# A nanobody against an ArsR-type helix-turn-helix protein

The nanobody covers an arginine-rich surface formed by one face of a helix and a stretch near the target's N-terminus, with a few acidic side chains among the basic ones. The target is an HTH ArsR-type domain-containing protein from a Planctomycetota bacterium.

Target sequence: MELDRLIHERVRLGIVSALAVNGSLTFTDLRSLLGTTDGNLSAHARRLEDAGYVLCRKTFEGRTPKTEYQLTDIGRQELNAYLNHMEAIIQATRD

Starting nanobody: QVQLQESGGGLVQAGGSLRLSCAASGSISDDYMMTWYRQAPGKQREWVATMDSDGYKAYASSVEGRFTLSRDNAKNTVYLQMNSLKPEDTAVYYCNLDDQGREYWGQGTQVTVSS

Computed backbone of the complex, before any changes:
């Protein structure tokens, strides 16, 4: 049973989980919700984007540009697969 | 405990090249990400380029085509080859290592590009 290495990482799991629950979040929202420093959030988000798990869009609040993130269909599928693997591990440990 | 040491910065004329190094001492897992950031005076720190242990590489649009990442696994060192340098590339360059969520930073190396 292999866990997805892109998702099975502390910061990246936080990103995909937050997006699954909230739909779409800005970079600032993610930083606040996850409580991580700016230092590695950008790199992890880009890693997920390049893997096709996350979409990054430029939007505007009035005339102020915002960067928004959301899960792709692939990202949601892979998160669900990851969660199913974790559920199986939990069940095997508790039997 | 991991320590990072950047080197290779300096003064160069526009159009020139520099190669930055980020050498890691200590034990690093087989699941890491190493990232270059830069910060010019009065500006926010900017992501430049990222490489991970699986061979993934990504670059900011402002440097793509001009900057190239490489690594020497025997030396635990990542390199940033910077070609066709512009005055707007002037900044302190920082190396960041993310080793399974543990974050390490170097002290930075100054790059100055003159016209």

All structures and effects described here come from computation, not experiment. Numbering is sequential along each chain, with no antibody scheme applied. Every mutant is built on the nanobody's current lead and compared with it, and its mutations are kept only if it takes over.

## Aspartate 30 to serine

Asp30 in CDR1 hydrogen-bonds through its backbone to the target's Arg5. The mutation is computed to be neutral. Ser30 only grazes that arginine, so the bond seems dispensable.

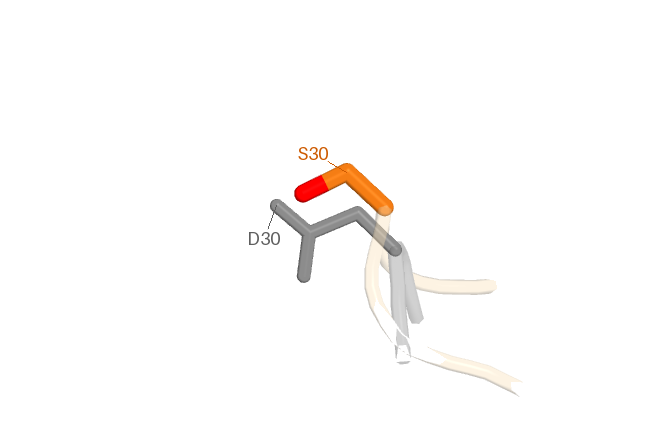
Aspartate 30 to serine, with the old side chain gray and the new one orange; target residues, blue in these close-ups, are too distant to appear here. Throughout, dashed lines are the polar contacts of just the one model drawn; the text follows the consensus of the predictions, so the two can differ.

## Glycine 101 to alanine

The backbone of Gly101 in CDR3 hydrogen-bonds to the target's Arg10. Predicted affinity is essentially unchanged. Ala101 has no lasting contact, but framework Tyr37 now rests against the target's Asn40, perhaps compensating.

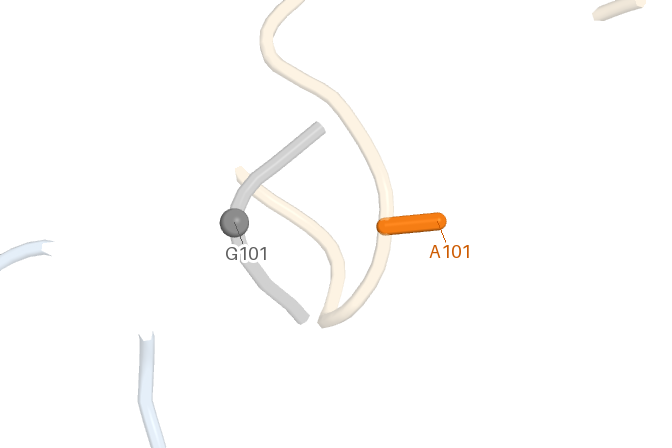
Glycine 101 to alanine, with no target residue in range.

## Threonine 35 to isoleucine

Thr35 in CDR1 just brushes the target's Ala43. This mutation is expected to enhance affinity, and the mutant becomes the current lead. Ile35 packs against the target's Asn40, although Gly101 loses its bond to Arg10. Isoleucine keeps threonine's branched shape while adding nonpolar bulk, which probably fits the helix face more closely.

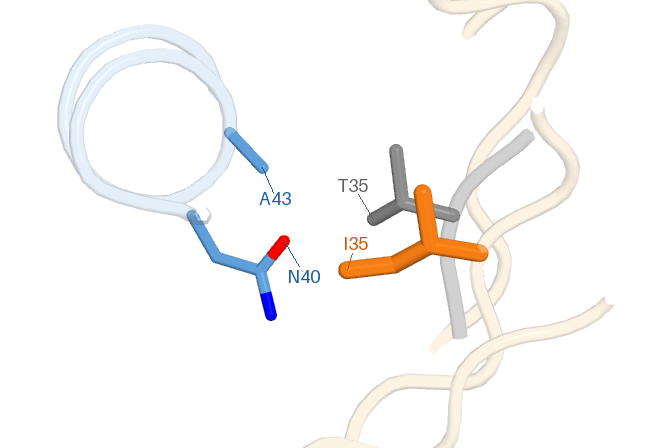
Threonine 35 to isoleucine, beside target Asn40 and Ala43.

## Threonine 50 to glycine

Thr50 in CDR2 also lies at the fringe of the target's Ala43. Removing its side chain is computed to make little difference. Gly50 makes no stable contact, and the nanobody shifts. Its Asp30 and Asp31 let go of the target's Arg5, while Met33 and Ile35 gain packing on Asn40 and Gly39, respectively, in what may be an even trade.

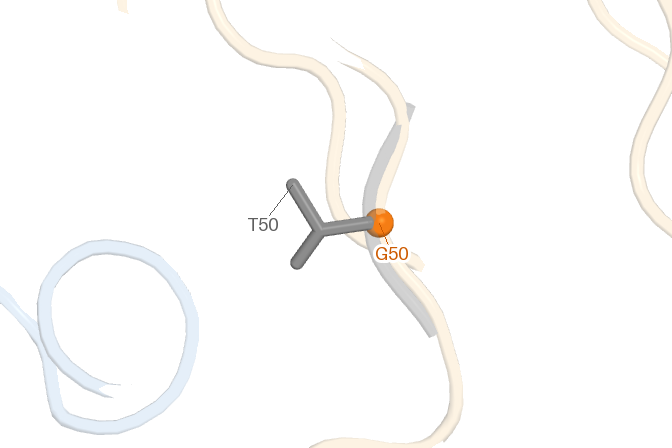
Threonine 50 to glycine, with no target residue nearby.

## Asparagine 96 to histidine

In the current lead, Asn96 of CDR3 hydrogen-bonds to the target's Asn40. Histidine is computed to be unfavorable. It finds no steady partner, and the binder's Asp98 loses its hydrogen bonds to Asn40 and His44. The bulkier ring probably disturbs this polar network, and new packing elsewhere does not make up for it.

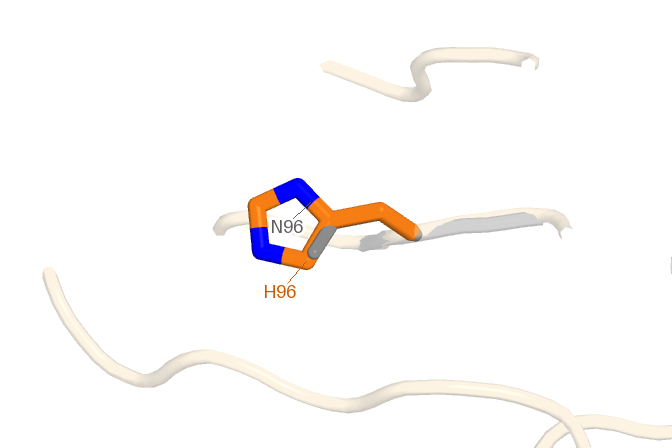
Asparagine 96 to histidine, with no target residue in range.

## Isoleucine 35 to leucine and alanine 58 to arginine

Ile35 lies against the target's Asn40, and Ala58 in CDR2 against its Arg46. Together, the mutations are expected to reduce affinity sharply. No reliable binding mode emerges. Placing arginine beside arginine may cause repulsion, but leucine's different branching could also be responsible.

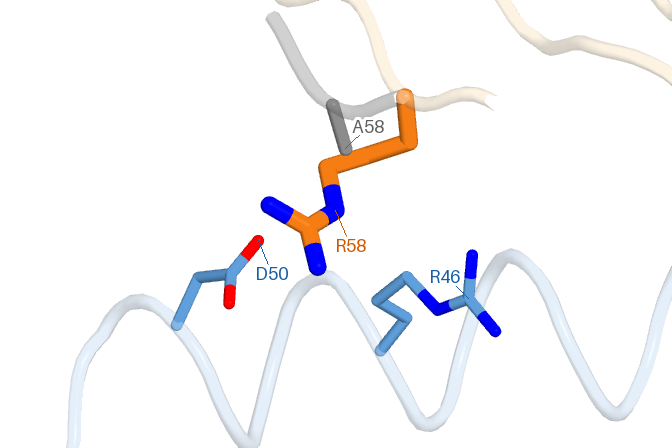
Alanine 58 to arginine, with target Arg46 and Asp50.

## Aspartate 52 to leucine

Asp52 in CDR2 forms a salt bridge with the target's Arg47. The substitution is computed to be unfavorable. Leu52 packs against Ala43, His44 and Arg47, while the nanobody moves and its Asp30 and Asp31 release Arg5. The Gly50 mutant tolerates those same Arg5 losses, so the missing bridge to Arg47 is the likelier cause.

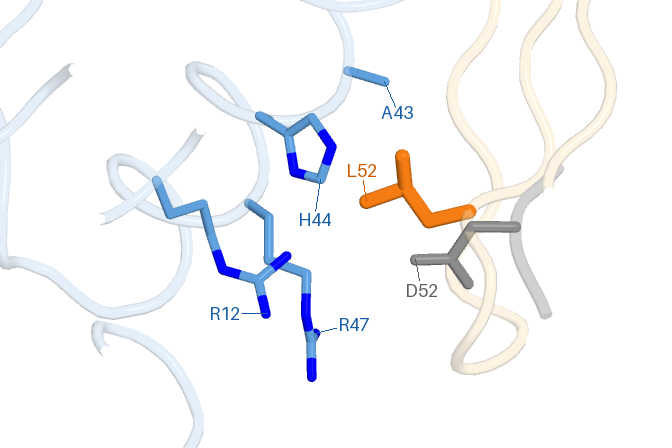
Aspartate 52 to leucine, among target Arg12, Ala43, His44 and Arg47.

## Arginine 102 to aspartate and glutamate 103 to aspartate

In CDR3, Arg102 has no steady partner, and Glu103 sits near the like-charged Asp38 of the target. The pair is expected to reduce affinity. Neither aspartate makes a lasting contact, leaving the cause unclear, though extra negative charge near Asp38 may contribute.

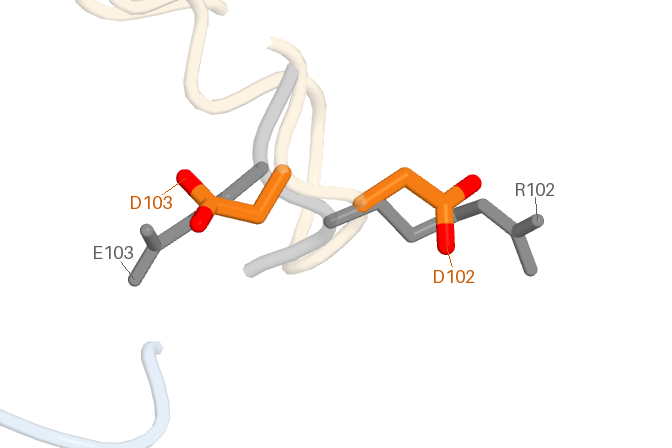
Arginine 102 and glutamate 103 to aspartate, with no target residue nearby.

## Tyrosine 59 to tryptophan

Tyr59 in CDR2 makes only glancing contact with the target's Arg46. Tryptophan here is computed to be unfavorable. Its backbone hydrogen-bonds to Arg46, but Ile35 and Asn96 lose the target's Asn40, and Asp30 loses its bond to Arg5. Those distant losses may outweigh the local gain.

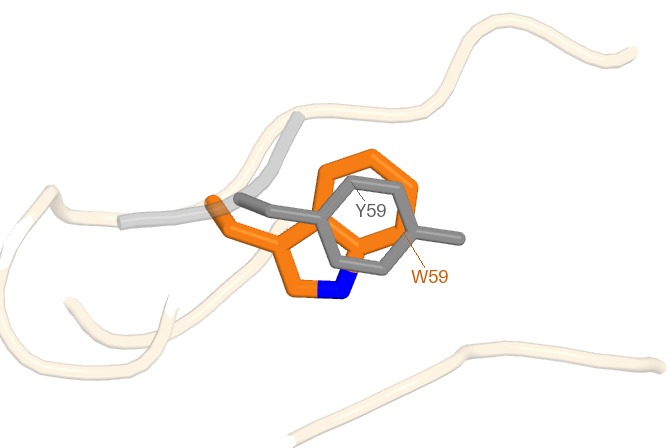
Tyrosine 59 to tryptophan, with no target residue close enough to draw.

## Threonine 50 to histidine

Thr50 scarcely reaches the target's Ala43. A large reduction in affinity is expected with histidine. The complex can no longer be modelled with confidence. Since glycine is tolerated, the position probably lacks room for a ring.

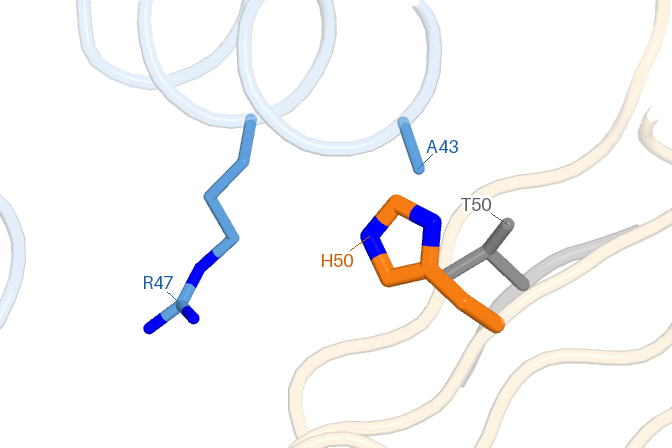
Threonine 50 to histidine, beside target Ala43 and Arg47.

## Glycine 101 to alanine, alongside Ile35

In the current lead, Gly101 only skims the target's Glu9 and Arg10. This time alanine is computed to be unfavorable. It makes no stable contact, and the nanobody shifts, pulling Ile35 and Asn96 off the target's Asn40. The same mutation is neutral with Thr35, so this lead may depend more on glycine's backbone freedom.

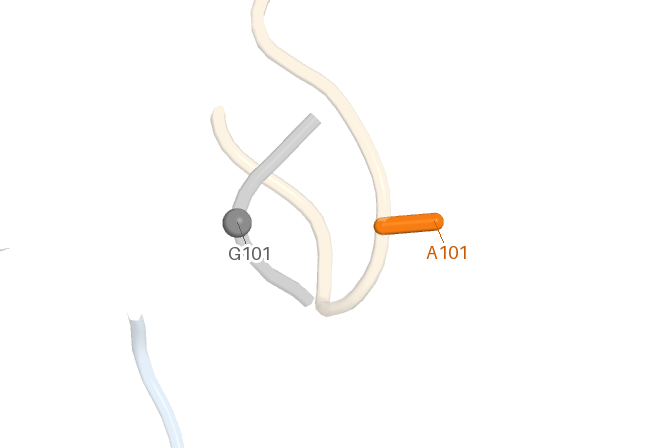
Glycine 101 to alanine in the Ile35 background, with no target residue in range.

## Aspartate 54 to valine and glycine 101 to asparagine

Asp54 in CDR2 forms a salt bridge with the target's Arg5, while Gly101 lies lightly against Glu9 and Arg10. The combination is computed to be strongly unfavorable. With no dependable model of the complex, either the lost charge pair or a more constrained CDR3 could be the reason.

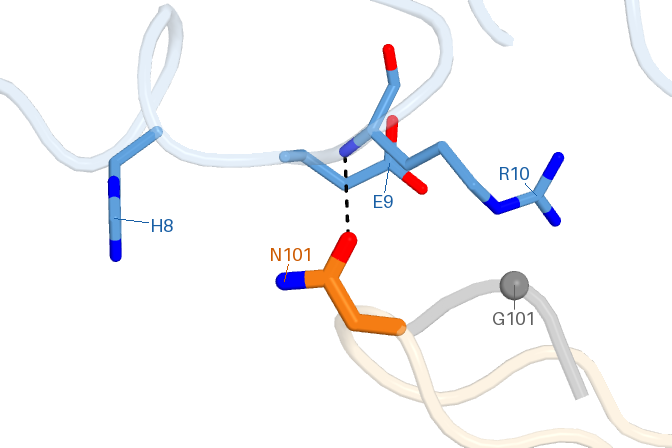
Glycine 101 to asparagine, near target His8, Glu9 and Arg10.

## Tyrosine 56 to glutamate

Tyr56 in CDR2 lies across the target's Arg47 and Asp50 and hydrogen-bonds to the latter. Glutamate is expected to reduce affinity greatly. The nanobody finds no convincing placement, probably because the aromatic surface is gone and a carboxylate replaces the hydrogen-bond donor facing Asp50.

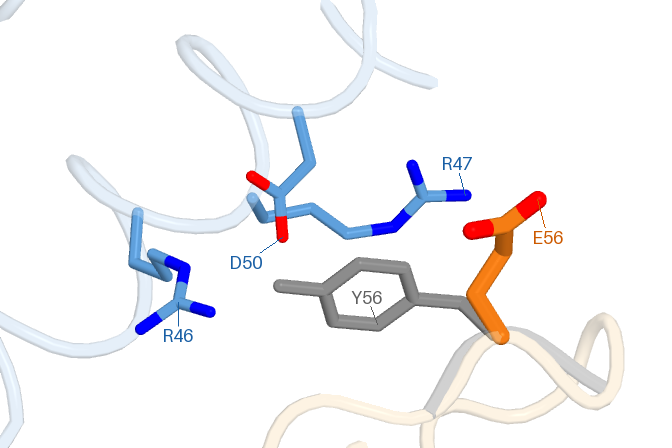
Tyrosine 56 to glutamate, with target Arg46, Arg47 and Asp50.

## Aspartate 31 to asparagine and aspartate 98 to serine

Asp31 in CDR1 packs against the target's Arg5 and forms a salt bridge with it. Asp98 in CDR3 hydrogen-bonds to the target's Asn40 and His44 but sits near its acidic Glu9 and Asp38. This mutant is expected to enhance affinity substantially and becomes the current lead.

Asn31 still packs on Arg5 and now hydrogen-bonds to the backbone of Arg5 and His8, as well as to Arg12. Unlike a carboxylate, its amide can both donate and accept hydrogen bonds. The binder's Asp30 takes over the salt bridge. Ser98 keeps the bonds to Asn40 and His44 without the charge, presumably relieving repulsion. Ile35 moves from Asn40 to Ala43, and Glu103 hydrogen-bonds to the target's Thr37. Neither mutation is tested alone, so the credit cannot be divided.

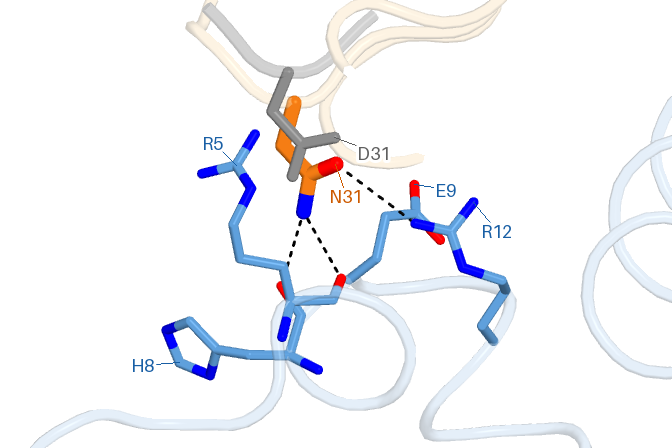
Aspartate 31 to asparagine, with target Arg5, His8, Glu9 and Arg12.

## Methionine 33 to tryptophan and serine 98 to tyrosine

Met33 in CDR1 nestles against the target's Ala43, His44 and Arg47, and Ser98 bonds to Asn40 and His44. These mutations are computed to be highly unfavorable. No trustworthy complex results, and one or both aromatic rings are probably too large for the middle of the interface.

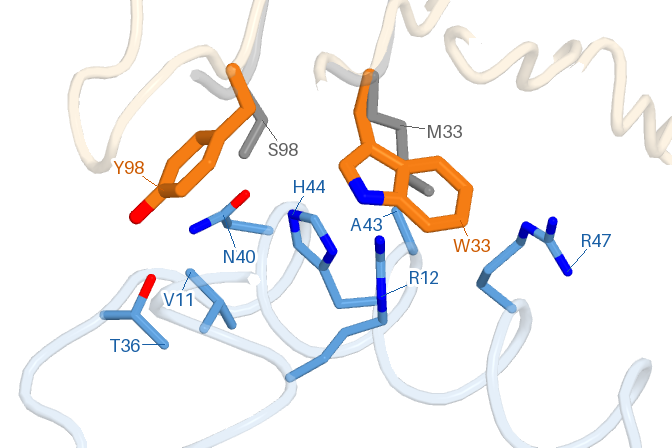
Methionine 33 to tryptophan and serine 98 to tyrosine, around target Asn40, Ala43, His44 and Arg47.

## Serine 98 to asparagine and glutamate 103 to leucine

Ser98 hydrogen-bonds to the target's Asn40 and His44. Glu103 bonds to its Thr37 and packs against Thr37 and Asn40. Affinity is expected to fall. Asn98 preserves serine's bonds, whereas Leu103 retains only the Asn40 packing and Ile35 leaves Ala43. Losing Thr37 may matter, but the two mutations cannot be separated.

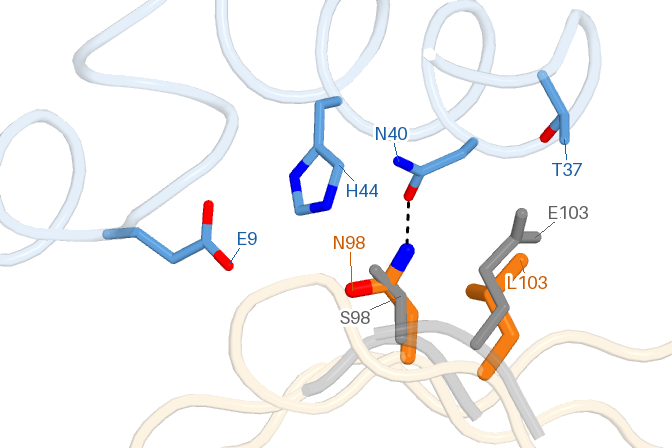
Serine 98 to asparagine and glutamate 103 to leucine, with target Glu9, Thr37, Asn40 and His44.

## Tyrosine 59 to tryptophan and glutamate 103 to aspartate

Tyr59 now has no steady contact, while Glu103 engages the target's Thr37 and Asn40. The double mutation is computed to be unfavorable. Trp59 gains no partner, and the shorter Asp103 keeps its bond to Thr37 but no longer packs against it. Tryptophan alone is unfavorable in the earlier lead, so either change may contribute.

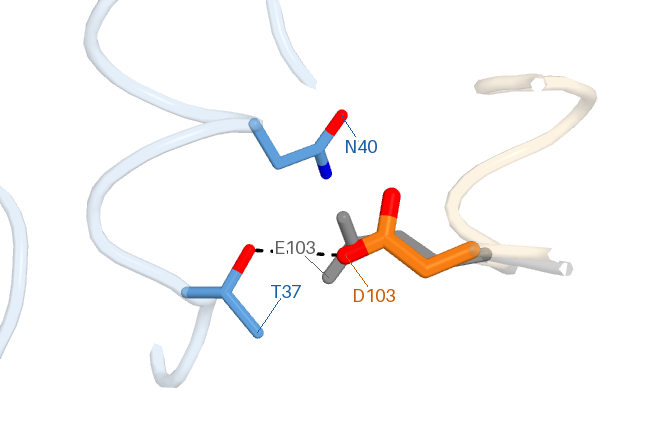
Glutamate 103 to aspartate, beside target Thr37 and Asn40.

## Tyrosine 56 to asparagine and glycine 101 to isoleucine

Tyr56 covers the target's Arg47 and Asp50, and Gly101 grazes its Glu9, Arg10 and Val11. The pair is expected to reduce affinity severely. The binding mode becomes uncertain. Asparagine is probably too small to replace the ring, and isoleucine may also strain CDR3.

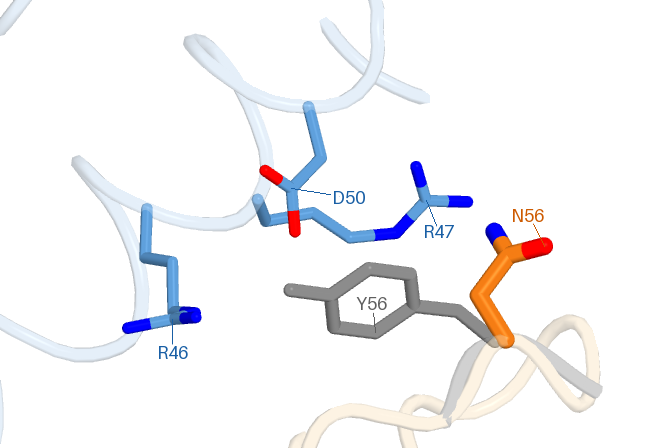
Tyrosine 56 to asparagine, with target Arg46, Arg47 and Asp50.

## Asparagine 31 to tyrosine and tyrosine 56 to lysine

Asn31 hydrogen-bonds to the target's Arg5, His8 and Arg12, while Tyr56 rests on Arg47 and Asp50. Changing both is computed to be very unfavorable. No credible complex remains. Tyr31 is unlikely to reproduce the amide's bonds, and Lys56 trades a ring for positive charge near arginines, so either could be responsible.

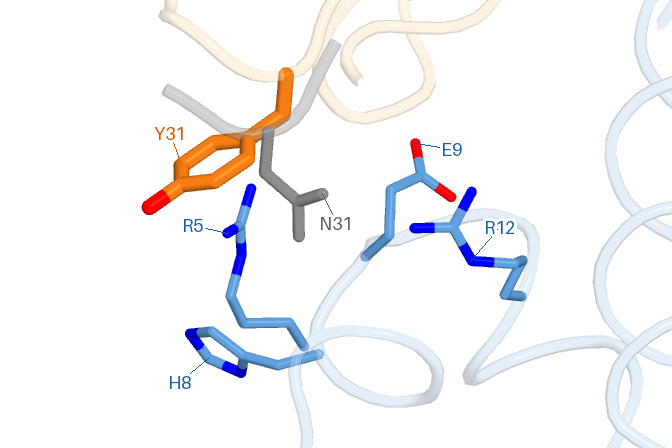
Asparagine 31 to tyrosine, with target Arg5, His8, Glu9 and Arg12.

## What this target wants from a binder

The best design carries threonine 35 to isoleucine, aspartate 31 to asparagine and aspartate 98 to serine. Its interface is modelled with confidence, and it is expected to bind much more strongly than the starting nanobody.

Final nanobody: QVQLQESGGGLVQAGGSLRLSCAASGSISDNYMMIWYRQAPGKQREWVATMDSDGYKAYASSVEGRFTLSRDNAKNTVYLQMNSLKPEDTAVYYCNLSDQGREYWGQGTQVTVSS

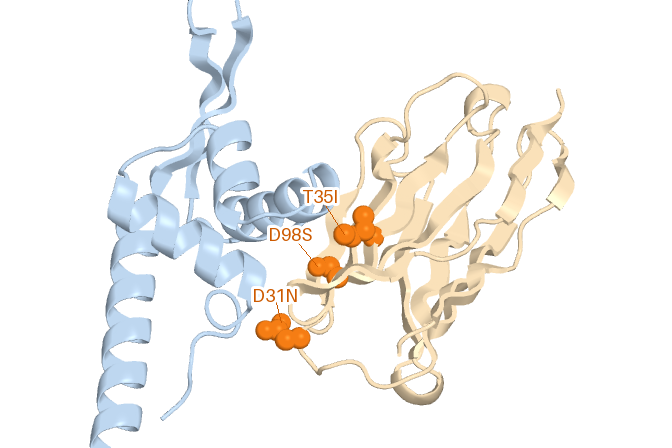
The final complex, with the target pale blue, the binder pale orange and the mutated side chains as orange spheres.

The predictions favor acidic binder residues facing the target's arginines: Asp52 at Arg47, and Asp30 and Asp54 at Arg5. They also favor neutral hydrogen-bonding side chains, as a pair, with Asn31 at the N-terminal stretch and Ser98 at Asn40 and His44, close to the target's own acids.

Along the target helix, the modelled interface uses moderate nonpolar bulk from the binder's Met33 and Ile35, flanked by its framework Tyr37 and Trp47. Tyr56 appears especially important, offering both a ring and a donor to the target's Asp50, and every mutant lacking it fares far worse. Asn96, a flexible Gly101 and a full-length Glu103 reaching the target's Thr37 also seem worth keeping.

The predictions discourage larger rings at binder positions 50, 59 and 96, and trading the Asp52 salt bridge for hydrophobic packing. With less certainty, because they come from paired mutations, they also argue against aromatic bulk at positions 33 and 98 and positive charge facing the target's Arg46 and Arg47.